Side-chain recognition between a minibinder and a GntR family regulator

The target is a GntR family transcriptional regulator from Bacillota, possibly a single domain of it: MKSSILSGSNNGRNKNKNERSTSDMPRYEQIALEIASKIARKHYKQGEKLYGRSALAGQYNVSPETIRRAVALLQSMNVVVAQPGRGIIVGTAEAAEAFIKEFESRYIVQDMCNQIVQLVEERNRLNREIDEILNKLVAYTTRMAGRLQKIEEIQVPRGSYLVGKSLSAVDFRARTGATVLAVERNGEQIFSPDVSFIIQEADILVFVGPPESKNKVYDLVNT

The starting binder has 64 residues: MSFETILKIFKASVENLGKSRADEELVIFLFLELYKEILENPKNKKYLIEVVEEMKKFLKMLSQ

Folding the sequences together gives this model.
């Protein structure tokens, strides 16, 4: 009986032309499955003697070694019993049915495992490709950041010249070279404040600029 | 400052991109800061697509 053994190609993610089918099955497995199918359909009755290995080799047009392997596979699941001098004795239809079911299940599980491995390898390849592009992007853009270094914070003290004034009114960027990224006020963050934003005492200015900006911001805030 | 706050500032910087070189330098600096945080902290990797998409928006605005 041709089983419903699935090929590995039904998911579409495995684009390899090496997809398995029943035609890729080793000959001794094909013979074992054929014999099990005949036993399951009761073409051979329980206790019936099959021909010996030499006769089966002739019948299937294969080597005696191929038949030995097929019989060993069937015997491993009690589908047949090989008895020296007595030949090959047919087991139950139920054992043959279990063999057919287990054989199909093994191929399905193996195919699923192979698909998982291939998907993991593809995921890893894609991750490496992403990392390569990102590293090139960083390498090309690093000089475009100019002289900006570190995000810094400073609290506006009581009595600061800045209190009650906007960033534009004090000419903050021109005087310090820094850009205010955010203001923290009463635990609330106000990000990307407009240049008209009015500074209050106890505000925390979050800023970035060239190395010299830190001292200029400190001096301005404490004026 | 948290990764999420830097990301919000980065997106605002792209949205409000002026014509000065300083504005462009700021966007690039914030991108590099976000990427550094993604490398250093795997939990931030989920933001990679969002950061890259914003960088694409910035680059498109520069070509106009």
């Amino acid at each position: 009986m041709k089983s419903s053994i699935l090929s590995g190609s039904n998911n579409g993610r495995n684009k390899n032309k090496n997809e398995r089918s029943t035609s890729d099955m080793p000959r001794y497995e094909q013979i074992a499955l054929e014999i099990a199918s005949k036993i399951a359909r009761k073409h051979y009755k329980q206790g019936e003697k099959l021909y010996g290995r030499s006769a089966l080799a002739g019948q299937y047009n294969v080597s005696p070694e191929t038949i030995r392997r097929a019989v060993a596979l069937l015997q491993s699941m009690n589908v047949v019993v090989a008895q020296p001098g007595r030949g090959i004795i047919v087991g139950t239809a139920e054992a043959a049915e279990a063999f057919i079911k287990e054989f199909e299940s093994r191929y399905i599980v193996q195919d699923m495992c192979n698909q998982i491995v291939q998907l993991v390898e593809e995921r890893n390849r894609l991750n490496r490709e992403i990392d390569e592009i990102l590293n090139k992007l960083v390498a090309y853009t690093t000089r475009m950041a100019g002289r900006l270094q570190k995000i810094e914070e400073i609290q506006v003290p009581r009595g600061s010249y800045l209190v009650g004034k906007s960033l534009s009114a004090v000419d903050f960027r021109a005087r310090t070279g820094a850009t205010v990224l955010a203001v923290e006020r009463n635990g609330e963050q106000i990000f990307s404040p407009d240049v008209s934003f009015i500074i209050q005492e106890a505000d925390i200015l979050v800023f970035v600029g060239p190395p010299e900006s830190k001292n200029k911001v400190y001096d301005l805030v404490n004026t | 400052m948290s990764f999420e706050t830097i990301l919000k500032i980065f997106k605002a910087s792209v949205e409000n991109l002026g014509k000065s070189r300083a504005d462009e330098e700021l966007v690039i600096f914030l991108f590099l800061e976000l990427y550094k945080e993604i490398l250093e902290n795997p939990k931030n990797k989920k933001y990679l697509i969002e950061v890259v998409e914003e960088m694409k928006k910035f680059l498109k605005m520069l070509s106009q």

The site combines a helical face of the target, including Leu134, Val138, Thr141 and Ala145, with a loop running through Leu148 and Ile151 and strands bearing Leu181, Phe191 and Val208. The binder's first helix lies against the strands, its second spans all three regions, and its third reaches Leu134. Beside this largely nonpolar surface, target Arg173 forms a salt bridge with binder Asp23. Throughout, residues numbered 130 or higher belong to the target, and the rest to the binder.

Every statement about binding comes from a prediction, with structures and outcomes alike computed rather than measured. Each variant is made from, and compared with, the best design so far, called the incumbent.

1. F29W ranks worse than the starting design, which remains the incumbent. Phe29, on the second helix, nestles among target Leu148, Gln149, Ile151 and Val208. With tryptophan the binder cannot be placed reliably, suggesting that the larger ring does not fit.

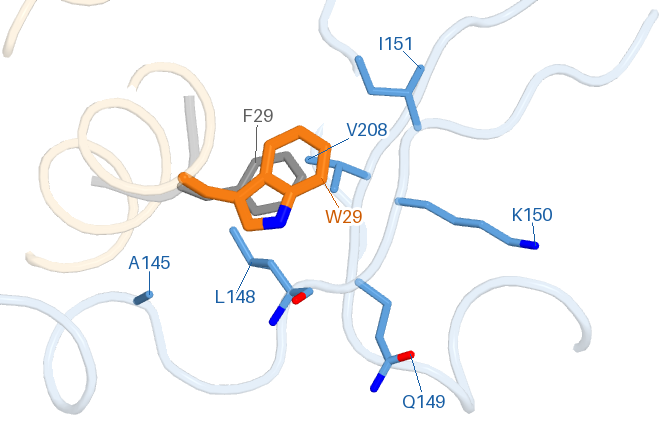
F29W beside target Leu148, Ile151 and Val208, with the old side chain gray, the new one orange and target residues blue. Each close-up shows one of several predicted models, with close polar atoms joined by dashes; the discussion ignores those that don't recur across predictions.

2. V52S leaves predicted affinity about level and is not kept. Val52, on the third helix, only grazes target Leu134, and serine finds no lasting partner. Contacts shift around binder Phe31 and Tyr35, but position 52 itself appears peripheral.

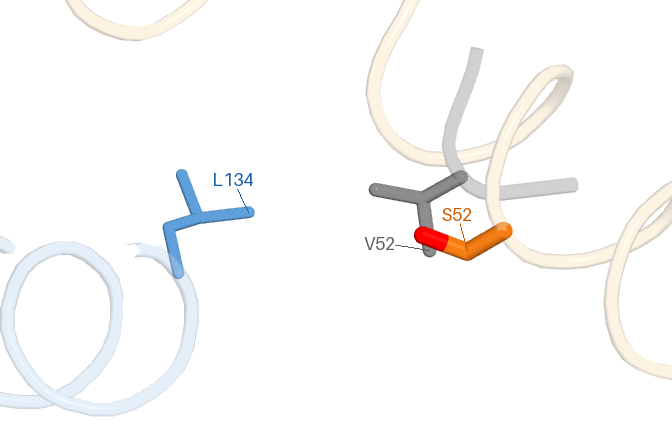
V52S beside target Leu134.

3. With I28V the modelled interaction gets stronger, and this variant becomes the incumbent. Valine retains isoleucine's contacts with Thr141, Met144 and Ala145 on the target helix, while binder Met55 now reaches Thr141 and Phe58 reaches Met144. Removing a methyl group may let these neighbours settle closer.

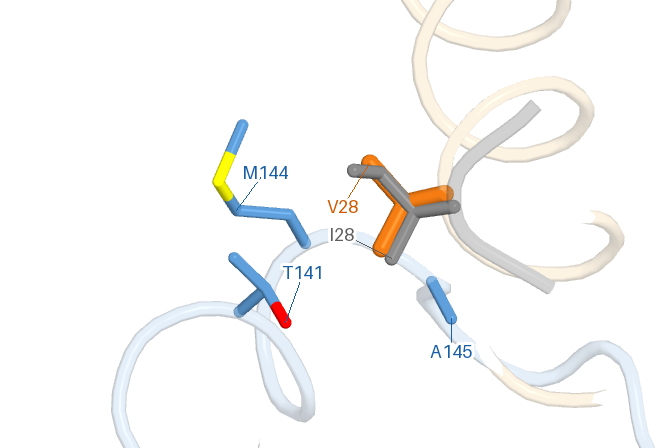
I28V against target Thr141, Met144 and Ala145.

4. L26T and V28Y together increase predicted affinity, and both are carried forward. Thr26 only brushes target Leu181, against which leucine rested. Tyr28 covers the same residues as valine, although the Met55 and Phe58 contacts disappear. Elsewhere, binder Ile9 gains Ala182, Phe31 gains Thr141, and Ser20 hydrogen-bonds to Arg173. Neither substitution can be credited alone.

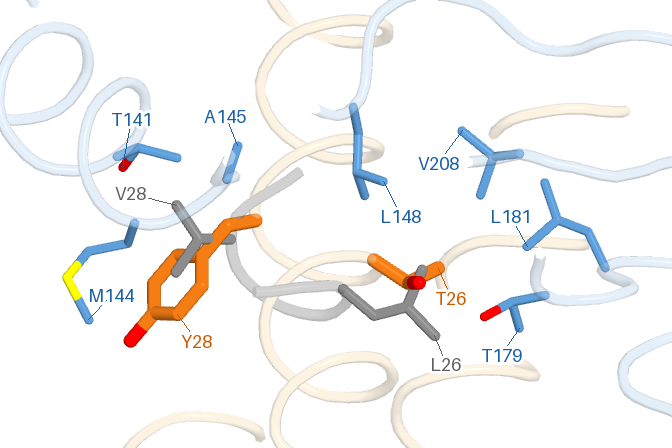
V28Y and L26T with target Thr141, Met144, Ala145 and Leu181.

5. F29V is expected to hurt, so phenylalanine stays. The ring touches target Leu148, Gln149, Lys150, Ile151 and Val208, whereas valine reaches only Leu148. A short, branched side chain probably leaves much of this pocket empty.

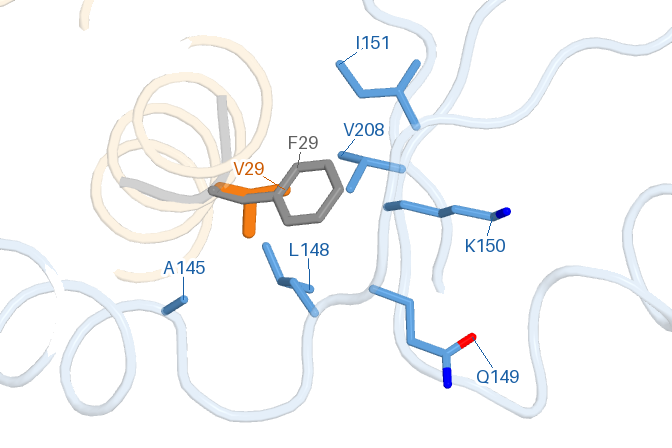
F29V among target Leu148, Gln149, Ile151 and Val208.

6. The pair A12M and L32N ranks about even with the incumbent and is set aside. On the first helix, methionine meets target Phe191 as alanine does. On the second, Asn32 gives up leucine's contacts with Val138 and Thr142 but hydrogen-bonds to Thr141, while Tyr35 bonds to Asn135. The polar gains may offset the lost packing.

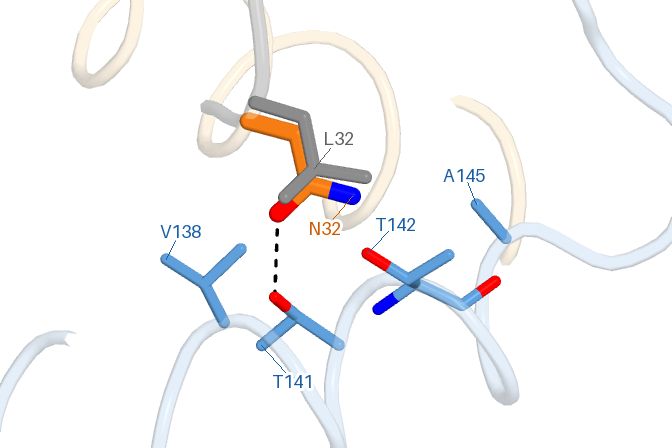
L32N near target Val138, Thr141 and Thr142.

7. Predicted affinity decreases sharply with F29I, and the incumbent stands. Isoleucine keeps target Gln149, Ile151 and Val208 but loses Leu148 and Lys150, and binder Ser20 and Asp23 both release Arg173. Hydrophobicity alone seems unable to replace the flat ring, and the broken salt bridge may explain why isoleucine costs more than valine.

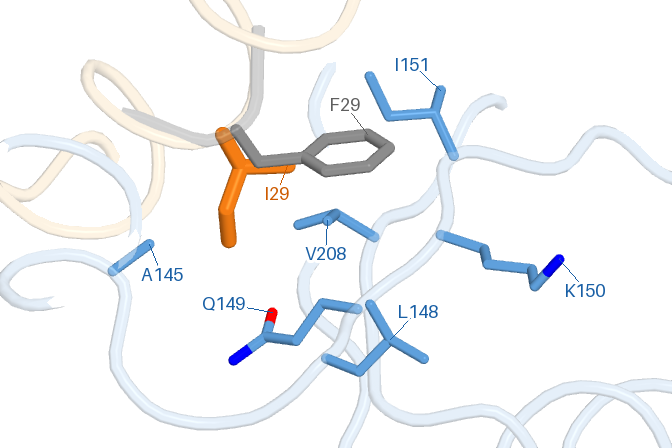
F29I among target Leu148, Lys150, Ile151 and Val208.

8. I9N ranks far worse and is dropped. Ile9, on the first helix, sits on target Leu181, Ala182 and Phe191, and the asparagine variant yields no dependable model of the complex. An amide here would presumably shed water without finding replacement hydrogen bonds.

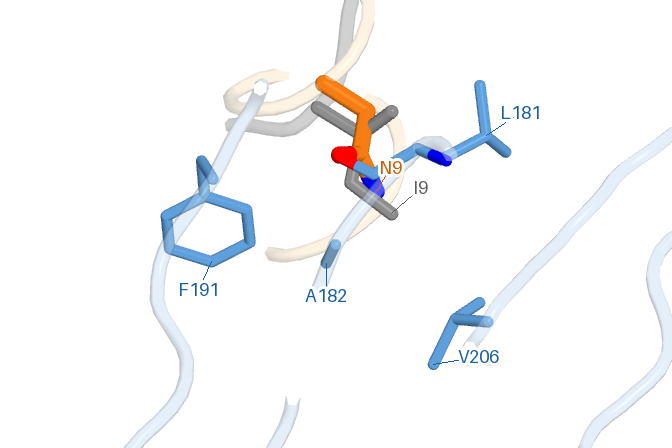
I9N facing target Leu181, Ala182 and Phe191.

9. Combining E25K with Y35F makes the modelled interaction much weaker, so neither is retained. Glu25 rests against target Ala145, which lysine merely skims. Further along the second helix, Phe35 keeps Leu134 but exchanges Val138 for Leu137, which binder Phe31 relinquishes. The charge reversal, the missing hydroxyl or both could be responsible.

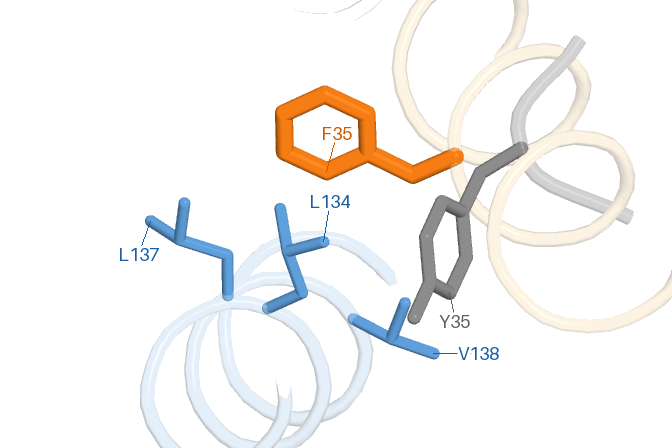
Y35F alongside target Leu134, Leu137 and Val138.

10. I9L with L48Y makes little difference to the ranking, leaving the incumbent in place. Leu9 holds target Leu181 and Phe191 but not Ala182, while Tyr48 on the third helix keeps Leu134 and adds Ile130. Position 9 appears to accept another aliphatic residue, although the two effects could be cancelling.

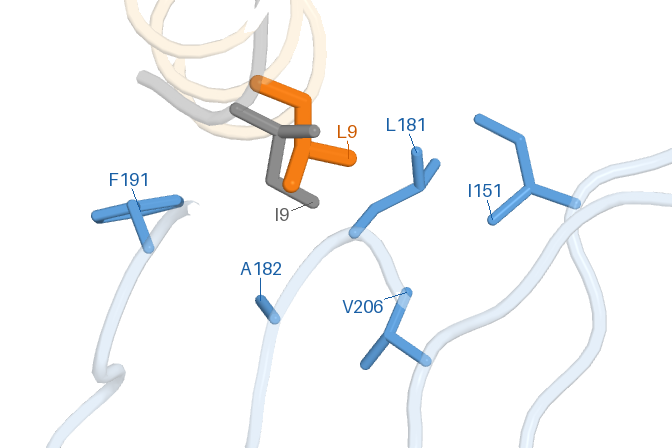
I9L facing target Leu181, Ala182 and Phe191.

11. L30Y is expected to hurt greatly and goes no further. Leu30, on the second helix, makes only glancing contact with target Ile151 and Leu181, yet tyrosine leaves the binder without a well-defined placement. Light contact need not mean spare room, and the ring probably crowds the interface.

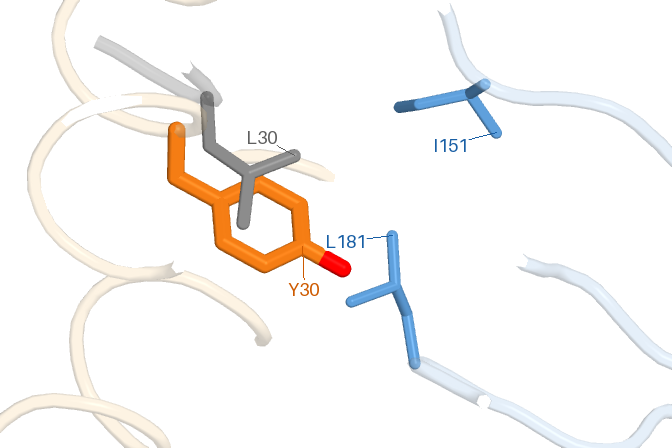
L30Y next to target Ile151 and Leu181.

12. Y28H and F29S bring a large decrease in predicted affinity, and both are discarded. Histidine preserves tyrosine's partners on the target helix. Serine hydrogen-bonds to Gln149 but forfeits all the packing of Phe29. The vacated pocket is the likelier cause, given the single substitutions there, though histidine may contribute.

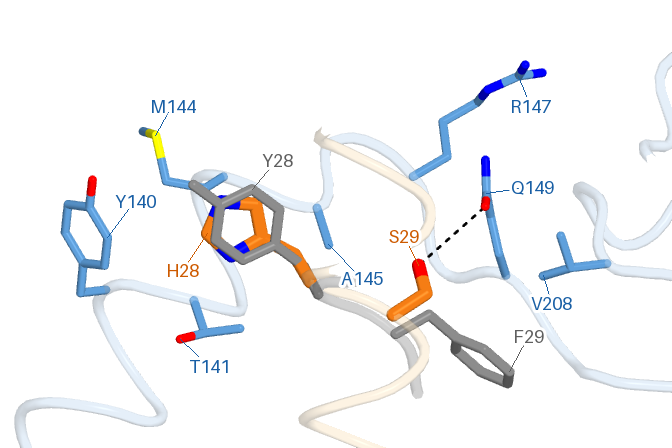
Y28H and F29S with target Thr141, Met144, Gln149 and Val208.

13. The variant carrying Y28L and F29Y ranks worse, and the incumbent is unchanged. Leu28 still meets target Thr141, Met144 and Ala145, and Tyr29 keeps every partner of phenylalanine except Lys150. Such similar contacts explain little. Burying a hydroxyl at 29 or losing the ring at 28 could each carry a cost.

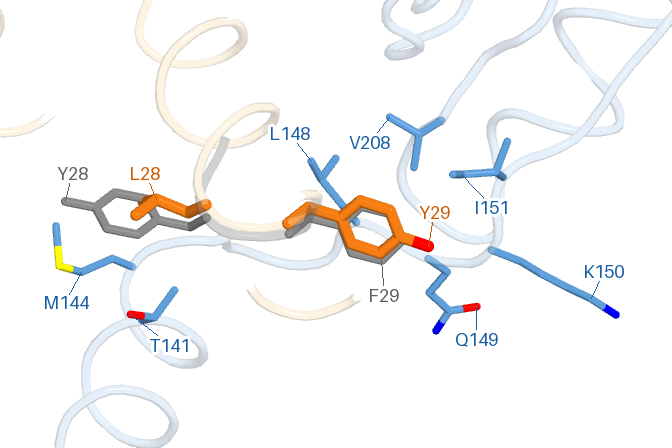
F29Y and Y28L with target Thr141, Met144, Ile151 and Val208.

14. E25D weakens the modelled interaction, so glutamate remains. Both acids touch target Ala145, and the contacts do not account for the difference. Since charge is conserved, glutamate's longer reach or greater preference for helices may matter.

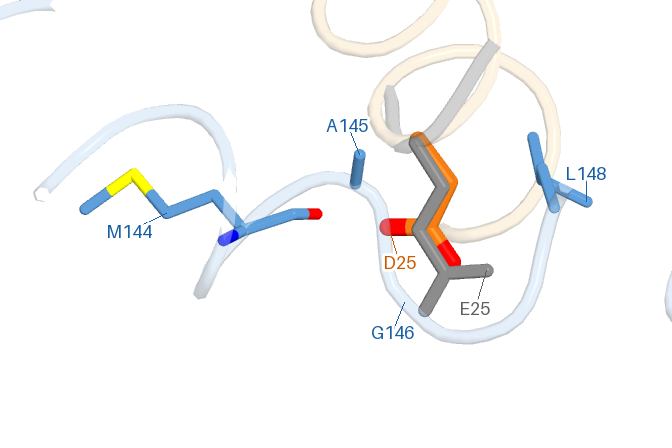
E25D near target Met144, Ala145 and Gly146.

15. R21Q is expected to help and enters the incumbent. Arg21, in the loop between the first two helices, has no stable partner. Gln21 lies against target Leu167 and Thr179, hydrogen-bonds to the backbone of Val180, and uses its own backbone to bond to Arg173. Binder Ser20 switches from Arg173 to Ser192, while Asn16 and Lys19 bond to the backbones of Ser192 and Val195, respectively. Removing a positive charge near Arg173 plausibly allows the whole loop to dock.

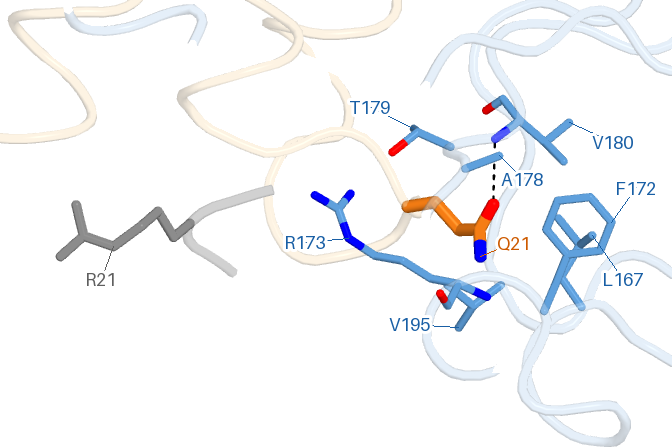
R21Q near target Leu167, Arg173, Thr179 and Val180, with the old binder laid onto the new pose.

16. Predicted affinity hardly moves with F31L, which is not adopted. On the second helix, leucine keeps target Thr141 but loses Leu137. Binder Tyr35 picks up Leu137 and Leu39 reaches Asp131 and Leu134, so neighbours may compensate for the missing ring.

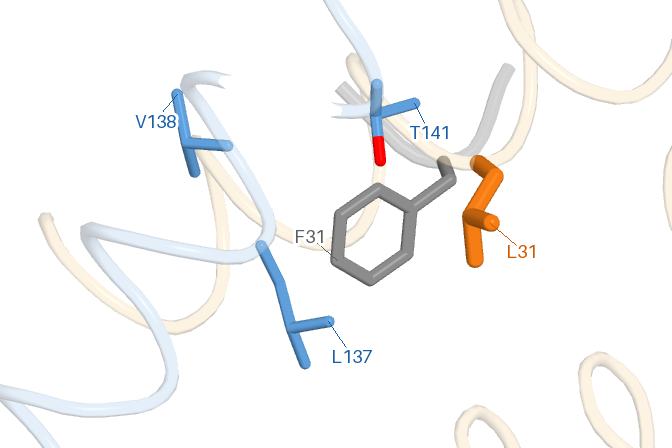
F31L against target Leu137, Val138 and Thr141.

17. L32A together with Y35L ranks better, giving a new incumbent. Ala32 keeps target Thr141 but gives up Val138 and Thr142, while Leu35 adds Leu137 to tyrosine's contacts with Leu134 and Val138. Binder Phe29 gains Ala145, Lys36 gains Val138, and Leu39 gains Asp131. Smaller side chains may let the two helices approach more closely, though their separate contributions are unknown.

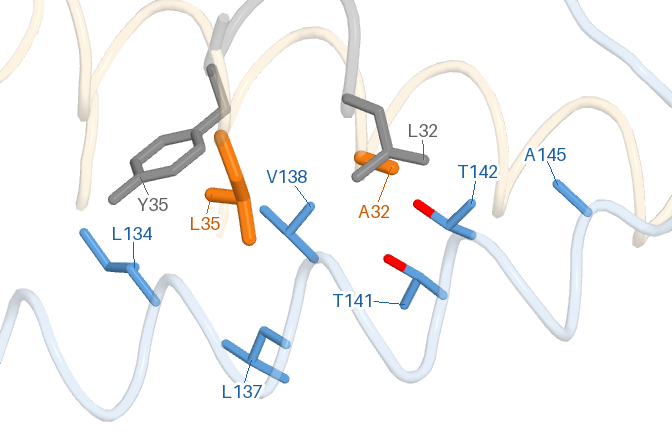
L32A and Y35L along target Leu134, Leu137, Val138 and Thr141.

18. Q21E leaves the modelled interaction essentially as it is, and glutamine is retained. Glutamate preserves the contact with target Leu167 and the bonds to Arg173 and Val180, trades Thr179 for Phe172, and adds a bond to the Arg173 backbone. Shape and hydrogen bonding seem to count for more here than negative charge.

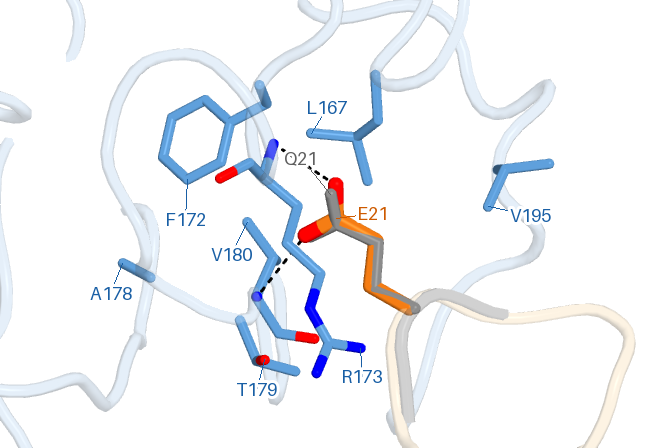
Q21E near target Leu167, Phe172, Arg173 and Val180.

The best design overall is variant 17, which carries R21Q, L26T, I28Y, L32A and Y35L and ranks far better than the start: MSFETILKIFKASVENLGKSQADEETVYFLFAELLKEILENPKNKKYLIEVVEEMKKFLKMLSQ

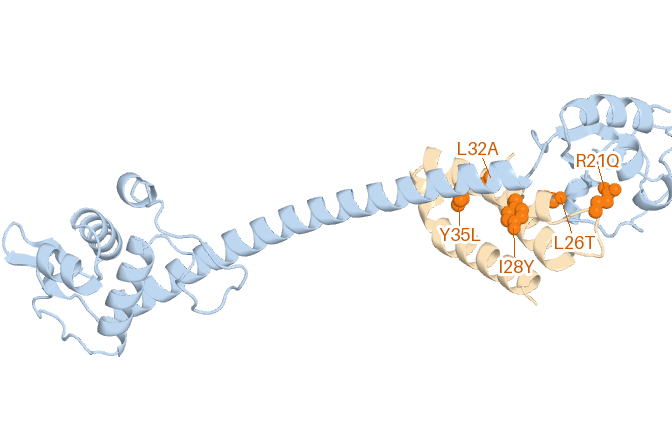
The final complex, with the target pale blue, the binder pale orange and side chains that differ from the start as orange spheres.

Against this target, the predictions favor two nonpolar anchors on the binder: phenylalanine at 29, in the pocket lined by Leu148, Ile151 and Val208, and an aliphatic residue at 9, over Leu181 and Phe191. They also favor glutamine or glutamate at 21, where the loop can hydrogen-bond to the target backbone, and glutamate at 25. Along the target helix, the preferred arrangement is alanine at 32 with leucine at 35, plus tyrosine at 28 accompanied by threonine at 26, each supported only as a pair.

The same predictions argue against enlarging Phe29 or replacing its ring with a branched chain, and against asparagine at 9, arginine at 21, aspartate at 25 and tyrosine at 30. The surface appears to suit closely fitted nonpolar side chains at its centre, with hydrogen bonds securing the edge.